# Nanobody variants against the probable deamidase CheD

The target was the probable chemoreceptor glutamine deamidase CheD from Candidatus Edwardsbacteria.

Target sequence: MSDQLIVKIADYKTARSPAIITTHGLGSCLAIIIYDPQMKTGGLAHVMLPEPDLARNQSNPAKFVTTALKELIQSLEGMGCSRIRMVSKLVGGANMFSKLLNSGKTSYSNIGQRNTLQAKQELNNYGIPVVAEDTGADYGRSVEFLTSSGTVVVHSFKAGMKEL

Starting nanobody, numbered sequentially along the chain: EVQLQESGGGLVQAGGSLRLSCAASGRSVYDLLMGWFRQAPGKEREFVAEIQPYTDYTYYADSVKGRFTISRDNAKNTVYLQMNSLKPEDTAVYYCAAVTNDIYGLAYWGQGTQVTVSS

Every structure and every verdict on binding here was computed, and none was measured.

## CDR3 and its neighbors

The first variant changed binder L to D at position 33 and N to T at position 101, and the calculation strongly disfavored it relative to the starting design. L33 had rested against target M96 and F97, whereas D33 reached only F97. N101 had hydrogen-bonded to the backbone of target G25 and G27, while T101 made a main-chain bond to target S28 instead. Binder E50 also traded its bond to target S109 for one to Y108. Neither mutation could be blamed alone, and the starting design remained the template, the best so far.

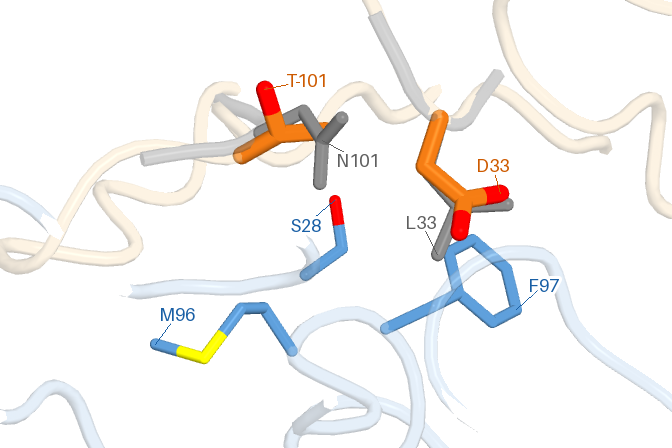
N to T at 101 and L to D at 33 near target S28, M96 and F97, with the old binder laid onto the new pose, old side chains gray, new ones orange and target residues blue. The close-ups each come from a single predicted structure, whose polar contacts are dashed; a bond that most other predictions lack is treated as absent in the text.

Next came G to S at position 35, Y to L at 104 and A to G at 107. Predicted affinity was much lower, and the binder could not be placed reliably. In the template, Y104 lay against target F157, A107 met target L100, and G35 just grazed target F97. Losing an aromatic pairing and a methyl contact may both have mattered.

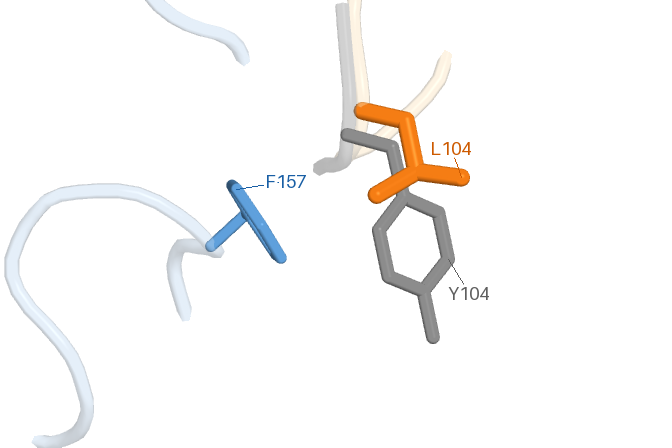
Y to L at 104, with target F157.

Changing V to P at position 99, D to S at 102 and L to E at 106 was predicted to be severely damaging. No trustworthy complex emerged. Of the three original residues, only V99 had made substantial contact, nestling among target M96, F97 and L100. Proline restricts the backbone and might have reshaped CDR3, though the other mutations could have contributed.

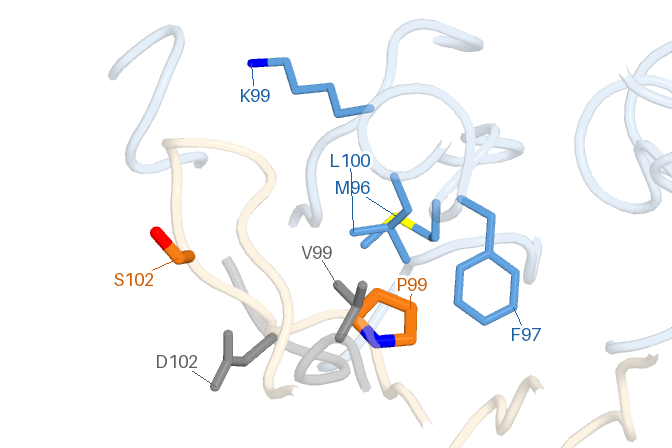
V to P at 99 and D to S at 102, with target M96, F97, K99 and L100.

With D to S at position 56 and Y to G at 104, the modelled interface deteriorated sharply, leaving the binding mode uncertain. D56 had only skimmed target A55, R56 and N57, whereas glycine at 104 removed the whole ring that had met target F157. That made the tyrosine the likelier loss.

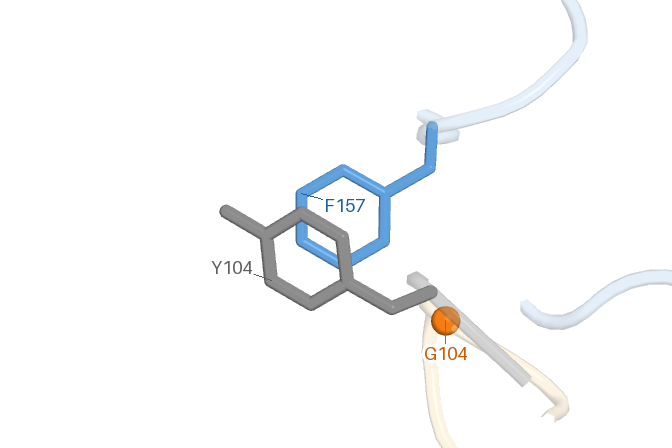
Y to G at 104, with target F157.

A variant pairing Y to K at position 104 with G to E at 105 was heavily disfavored by the calculation. It too lacked a credible placement. Lysine offered target F157 a flexible, charged chain in place of a ring, and glutamate added bulk where the backbone of G105 had hydrogen-bonded to target K99.

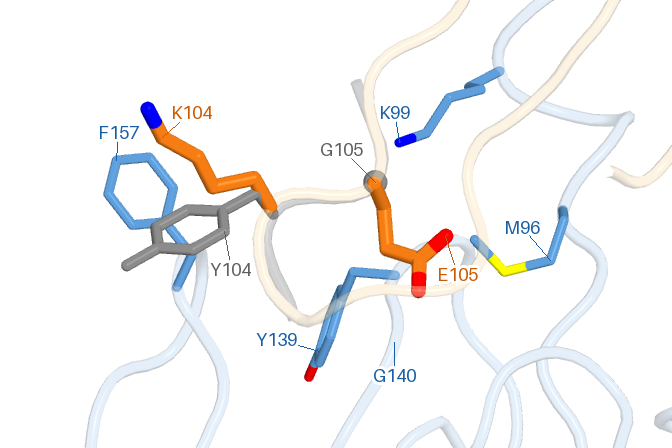
G to E at 105 and Y to K at 104, with target K99, Y139, G140 and F157.

For G to S at position 35, V to L at 99 and N to A at 101, predicted affinity was far lower. The model settled on no dependable arrangement. Alanine could not supply the side-chain bonds of N101 to target G25 and G27. Leucine kept position 99 hydrophobic, but its longer shape may have fitted poorly among target M96, F97 and L100.

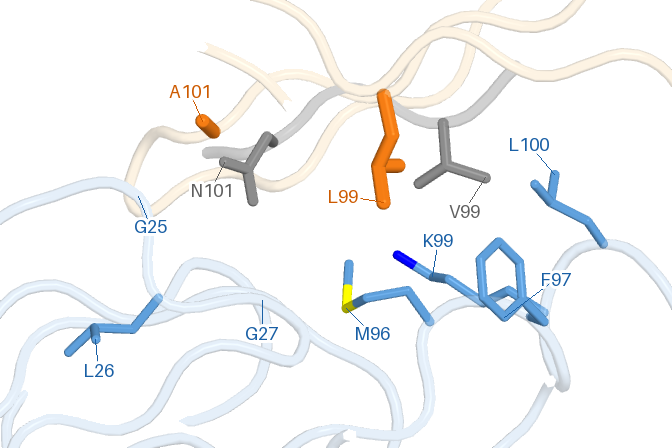
V to L at 99 and N to A at 101, with target G25, G27, M96, F97 and L100.

## Position 33 and the flanking loops

The combination of L to P at position 33 and A to G at 107 was disfavored by the calculation, though less severely than the earlier variants. P33 kept target F97 but lost M96, and G107 hardly reached target L100. In the framework, binder F37 slipped off target L100 and binder F47 off target F97. A new backbone bond from binder Y104 to target K99 apparently did not make up for the thinner hydrophobic contact.

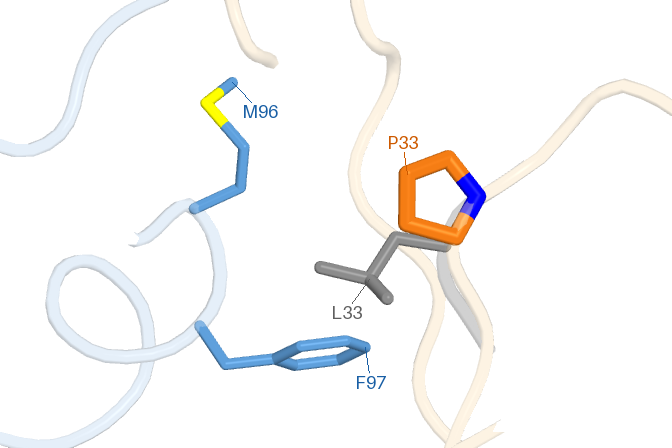
L to P at 33, with target M96 and F97.

Mutating Y to H at position 54, T to R at 100 and G to E at 105 made the modelled interface deteriorate badly. The docking was too uncertain to read. Y54 had covered target I9 and M48, a nonpolar patch that probably suited the smaller, more polar histidine less well. The variant also put large charged side chains at T100, previously marginal to the interface, and at G105, beside target K99.

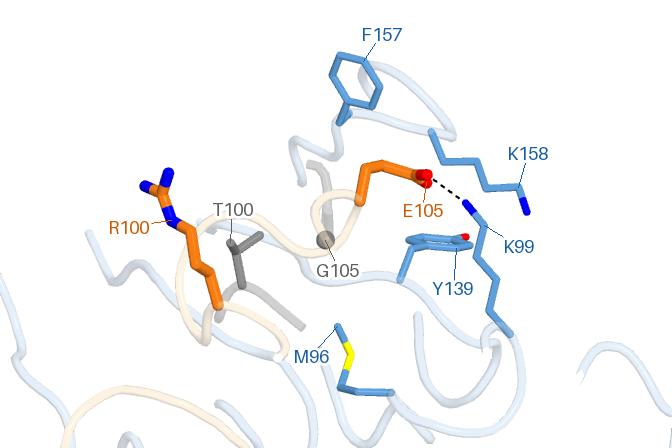
G to E at 105 and T to R at 100, with target M96, K99, Y139 and F157.

L to G at position 33, D to S at 56 and N to A at 101 were together predicted to be highly damaging. No convincing complex was found. The variant had given up both the side chain lying against target M96 and F97 and the amide bonded to target G25 and G27, so either loss could have been responsible.

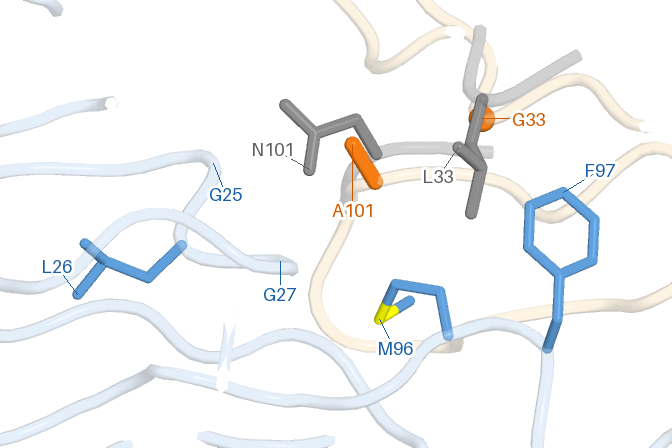
N to A at 101 and L to G at 33, with target G25, G27, M96 and F97.

The following variant carried L to I at position 33, N to Q at 101 and G to S at 105, and the calculation favored it. I33 preserved the contacts with target M96 and F97. Q101 lay against target G27 and bonded to the backbone of S28, replacing the bonds made by asparagine. S105 kept the main-chain bond to target K99 and added one to the backbone of G140. A small hydroxyl plausibly suited that spot, although its effect was not isolated. All three mutations were carried into the new template.

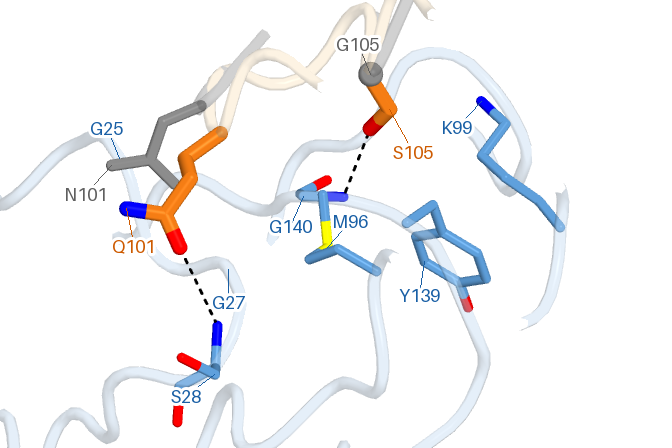
N to Q at 101 and G to S at 105, with target G25, G27, S28, K99 and G140.

On that background, I to D at position 33 with Q to L at 52 gave higher predicted affinity. D33 retained target F97 and let go of M96. L52 gave up the glutamine's hydrogen bond to target S28 but stayed against target I111, a natural partner for an aliphatic side chain. Elsewhere, binder R45, A97 and S105 picked up target L101, L100 and Y139, respectively. Since D33 had also appeared in the strongly disfavored first variant, it was either dependent on context or a passenger in both. This variant became the template, with both mutations retained.

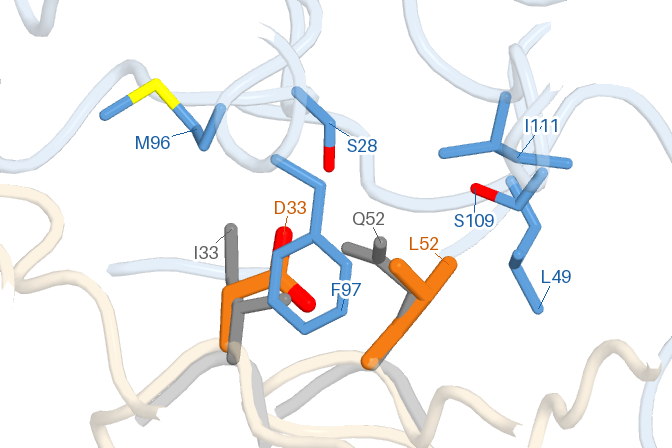
Q to L at 52 and I to D at 33, with target S28, M96, F97 and I111.

## The CDR2 face

Changing M to L at position 34, Y to I at 57 and Y to A at 59 was strongly disfavored by the calculation. The template's Y57 had spanned target L49, L54 and I111 and hydrogen-bonded to R114, while I57 kept only the leucines. A59 still touched target Y108 and S109, though with a far smaller side chain, and position 34 stayed peripheral. Binder T55 also lost target M48. The reach of the tyrosines seemed to matter.

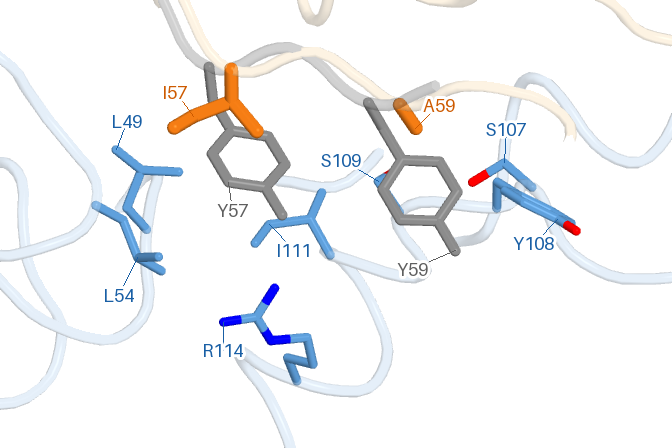
Y to I at 57 and Y to A at 59, with target L49, L54, Y108, S109, I111 and R114.

The modelled interface deteriorated greatly with T to S at position 55, Y to I at 57 and Y to R at 59. S55 lost the threonine's contact with target M48. This time I57 held only target I111, and R59 met target S109 but not Y108. Binder E50 lost a hydrogen bond to target S109 as well. New contacts, including binder Y30 against target M48, evidently fell short of compensating.

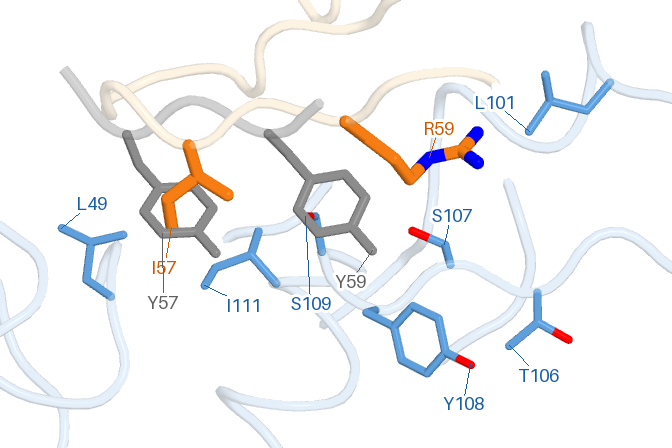
Y to I at 57 and Y to R at 59, with target L49, Y108, S109 and I111.

Predicted affinity fell steeply for E to R at position 50, Y to M at 54 and I to G at 103. The binder's position could not be resolved with confidence. E50 had touched target F97 and bonded to both the side chain and backbone of S109, a role that a long cation was unlikely to fill. The variant also removed the ring over target I9 and M48, and the isoleucine side chain against target R141 and S156.

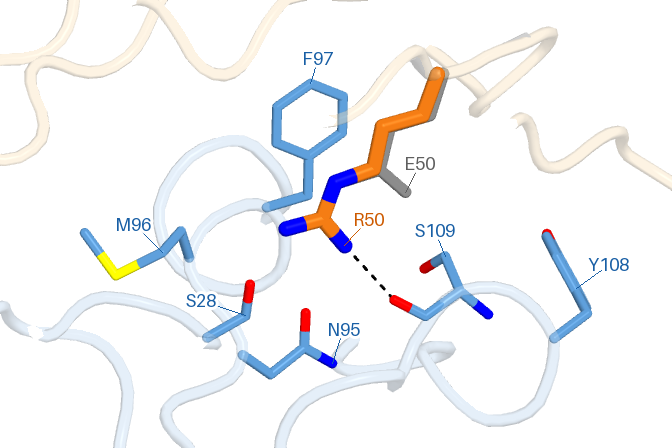
E to R at 50, with target S28, F97, Y108 and S109.

## Across the three CDRs

T to Y at position 100, I to P at 103 and S to N at 105 were predicted to be very damaging. I103 had formed a main-chain hydrogen bond with target F157 and leaned on R141 and S156, whereas P103 only brushed target F157 and K158. Proline has no backbone NH to donate, which may explain the lost bond. N105 kept the bond to target K99 but exchanged the backbone of G140 for that of D138. Y100, despite its size, scarcely reached target M96.

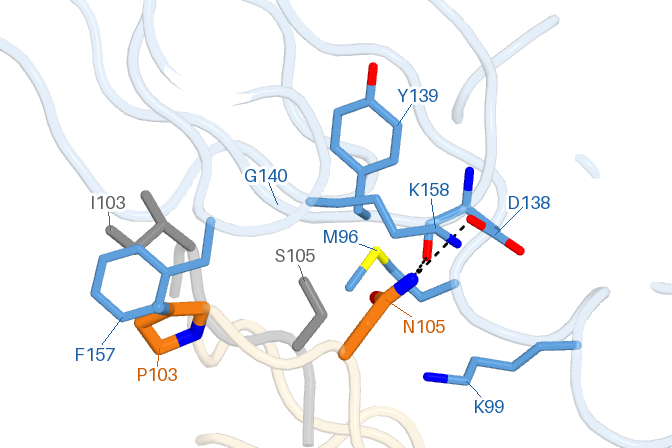
S to N at 105 and I to P at 103, with target K99, D138, G140, F157 and K158.

The calculation heavily disfavored D to P at position 33, G to V at 35 and Y to I at 54. With no reliable complex, only the old contacts offered clues. Valine might have crowded the space between G35 and target F97, proline could have bent CDR1, and isoleucine may have covered target I9 and M48 less well than tyrosine.

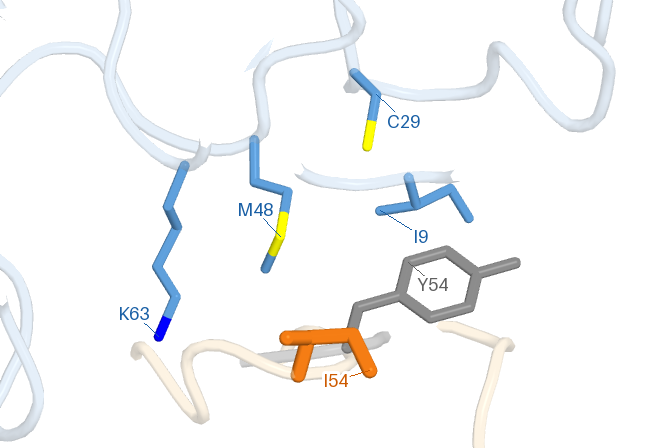
Y to I at 54, with target I9 and M48, the variant laid onto the earlier design's pose.

For D to W at position 33 with Y to I at 59, predicted affinity was much lower. W33 actually touched more of the target, adding G27, S28 and M96 to F97. However, I59 lost target Y108 and barely reached S109, binder E50 lost a bond to target S109, and binder R45 and A97 came away from target L101 and L100. Extra contact at one position did not secure a better interface overall.

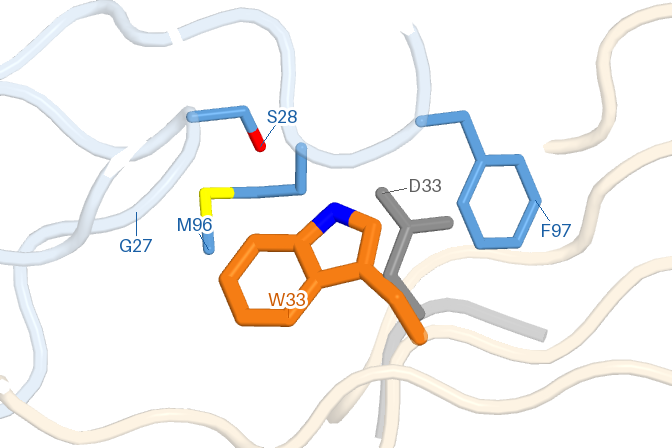
D to W at 33, with target G27, S28, M96 and F97.

Introducing Y to L at position 54 and Q to S at 101 was disfavored by the calculation. L54 preserved the contacts with target I9 and M48. In this template Q101 rested against target G25, and the shorter serine only skimmed that loop. Binder A97 lost target L100, and binder W109 lost target L101. The contacts pointed more toward position 101, but the two mutations were not separated.

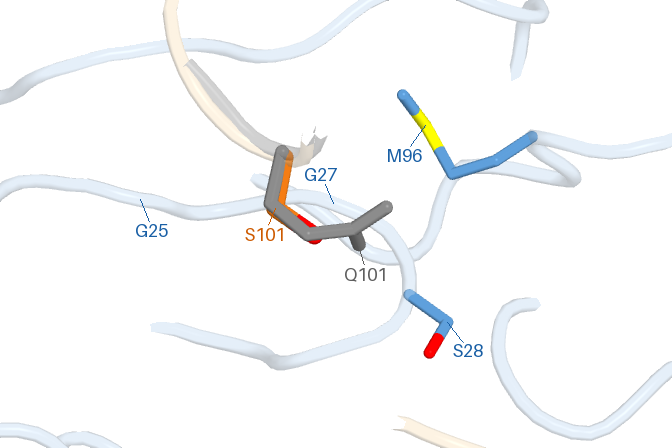
Q to S at 101, with target G25, G27, S28 and M96.

## The whole interface

The best design was the eleventh variant, which differed from the start by L to D at position 33, Q to L at 52, N to Q at 101 and G to S at 105. Its predicted affinity was far higher than that of the starting design, and its interface was modelled with confidence.

Final sequence: EVQLQESGGGLVQAGGSLRLSCAASGRSVYDLDMGWFRQAPGKEREFVAEILPYTDYTYYADSVKGRFTISRDNAKNTVYLQMNSLKPEDTAVYYCAAVTQDIYSLAYWGQGTQVTVSS

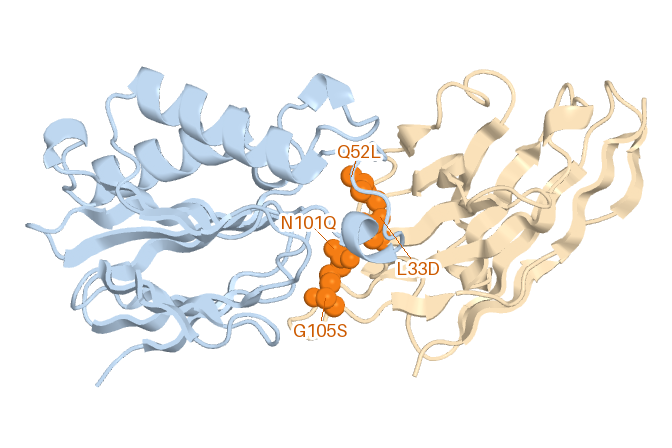
The whole final complex, with the target pale blue, the binder pale orange and the side chains that differ from the start as orange spheres.

The predictions favored a hydrophobic cradle for target M96, F97, L100 and L101, built from binder V99 and A97 and framework F37, F47 and W109. Position 33 did not have to be hydrophobic, since aspartate served alongside L52, which faced target I111. In CDR2 they favored keeping E50 for hydrogen bonds to target S109, along with tyrosines at 54 against target I9 and M48, at 57 against target L49, L54, I111 and R114, and at 59 against target Y108 and S109.

In CDR3, the predictions favored an amide side chain at 101 beside the target's G25 loop, I103 and Y104 for the main-chain bond and ring contact with target F157, and a small serine at 105 near target K99 and G140. They argued against replacing the interface tyrosines, reversing the charge at 50, enlarging G35, putting glutamate at 105, or placing proline at 33, 99 or 103. Because every variant carried several mutations, these preferences remain inferences from combinations.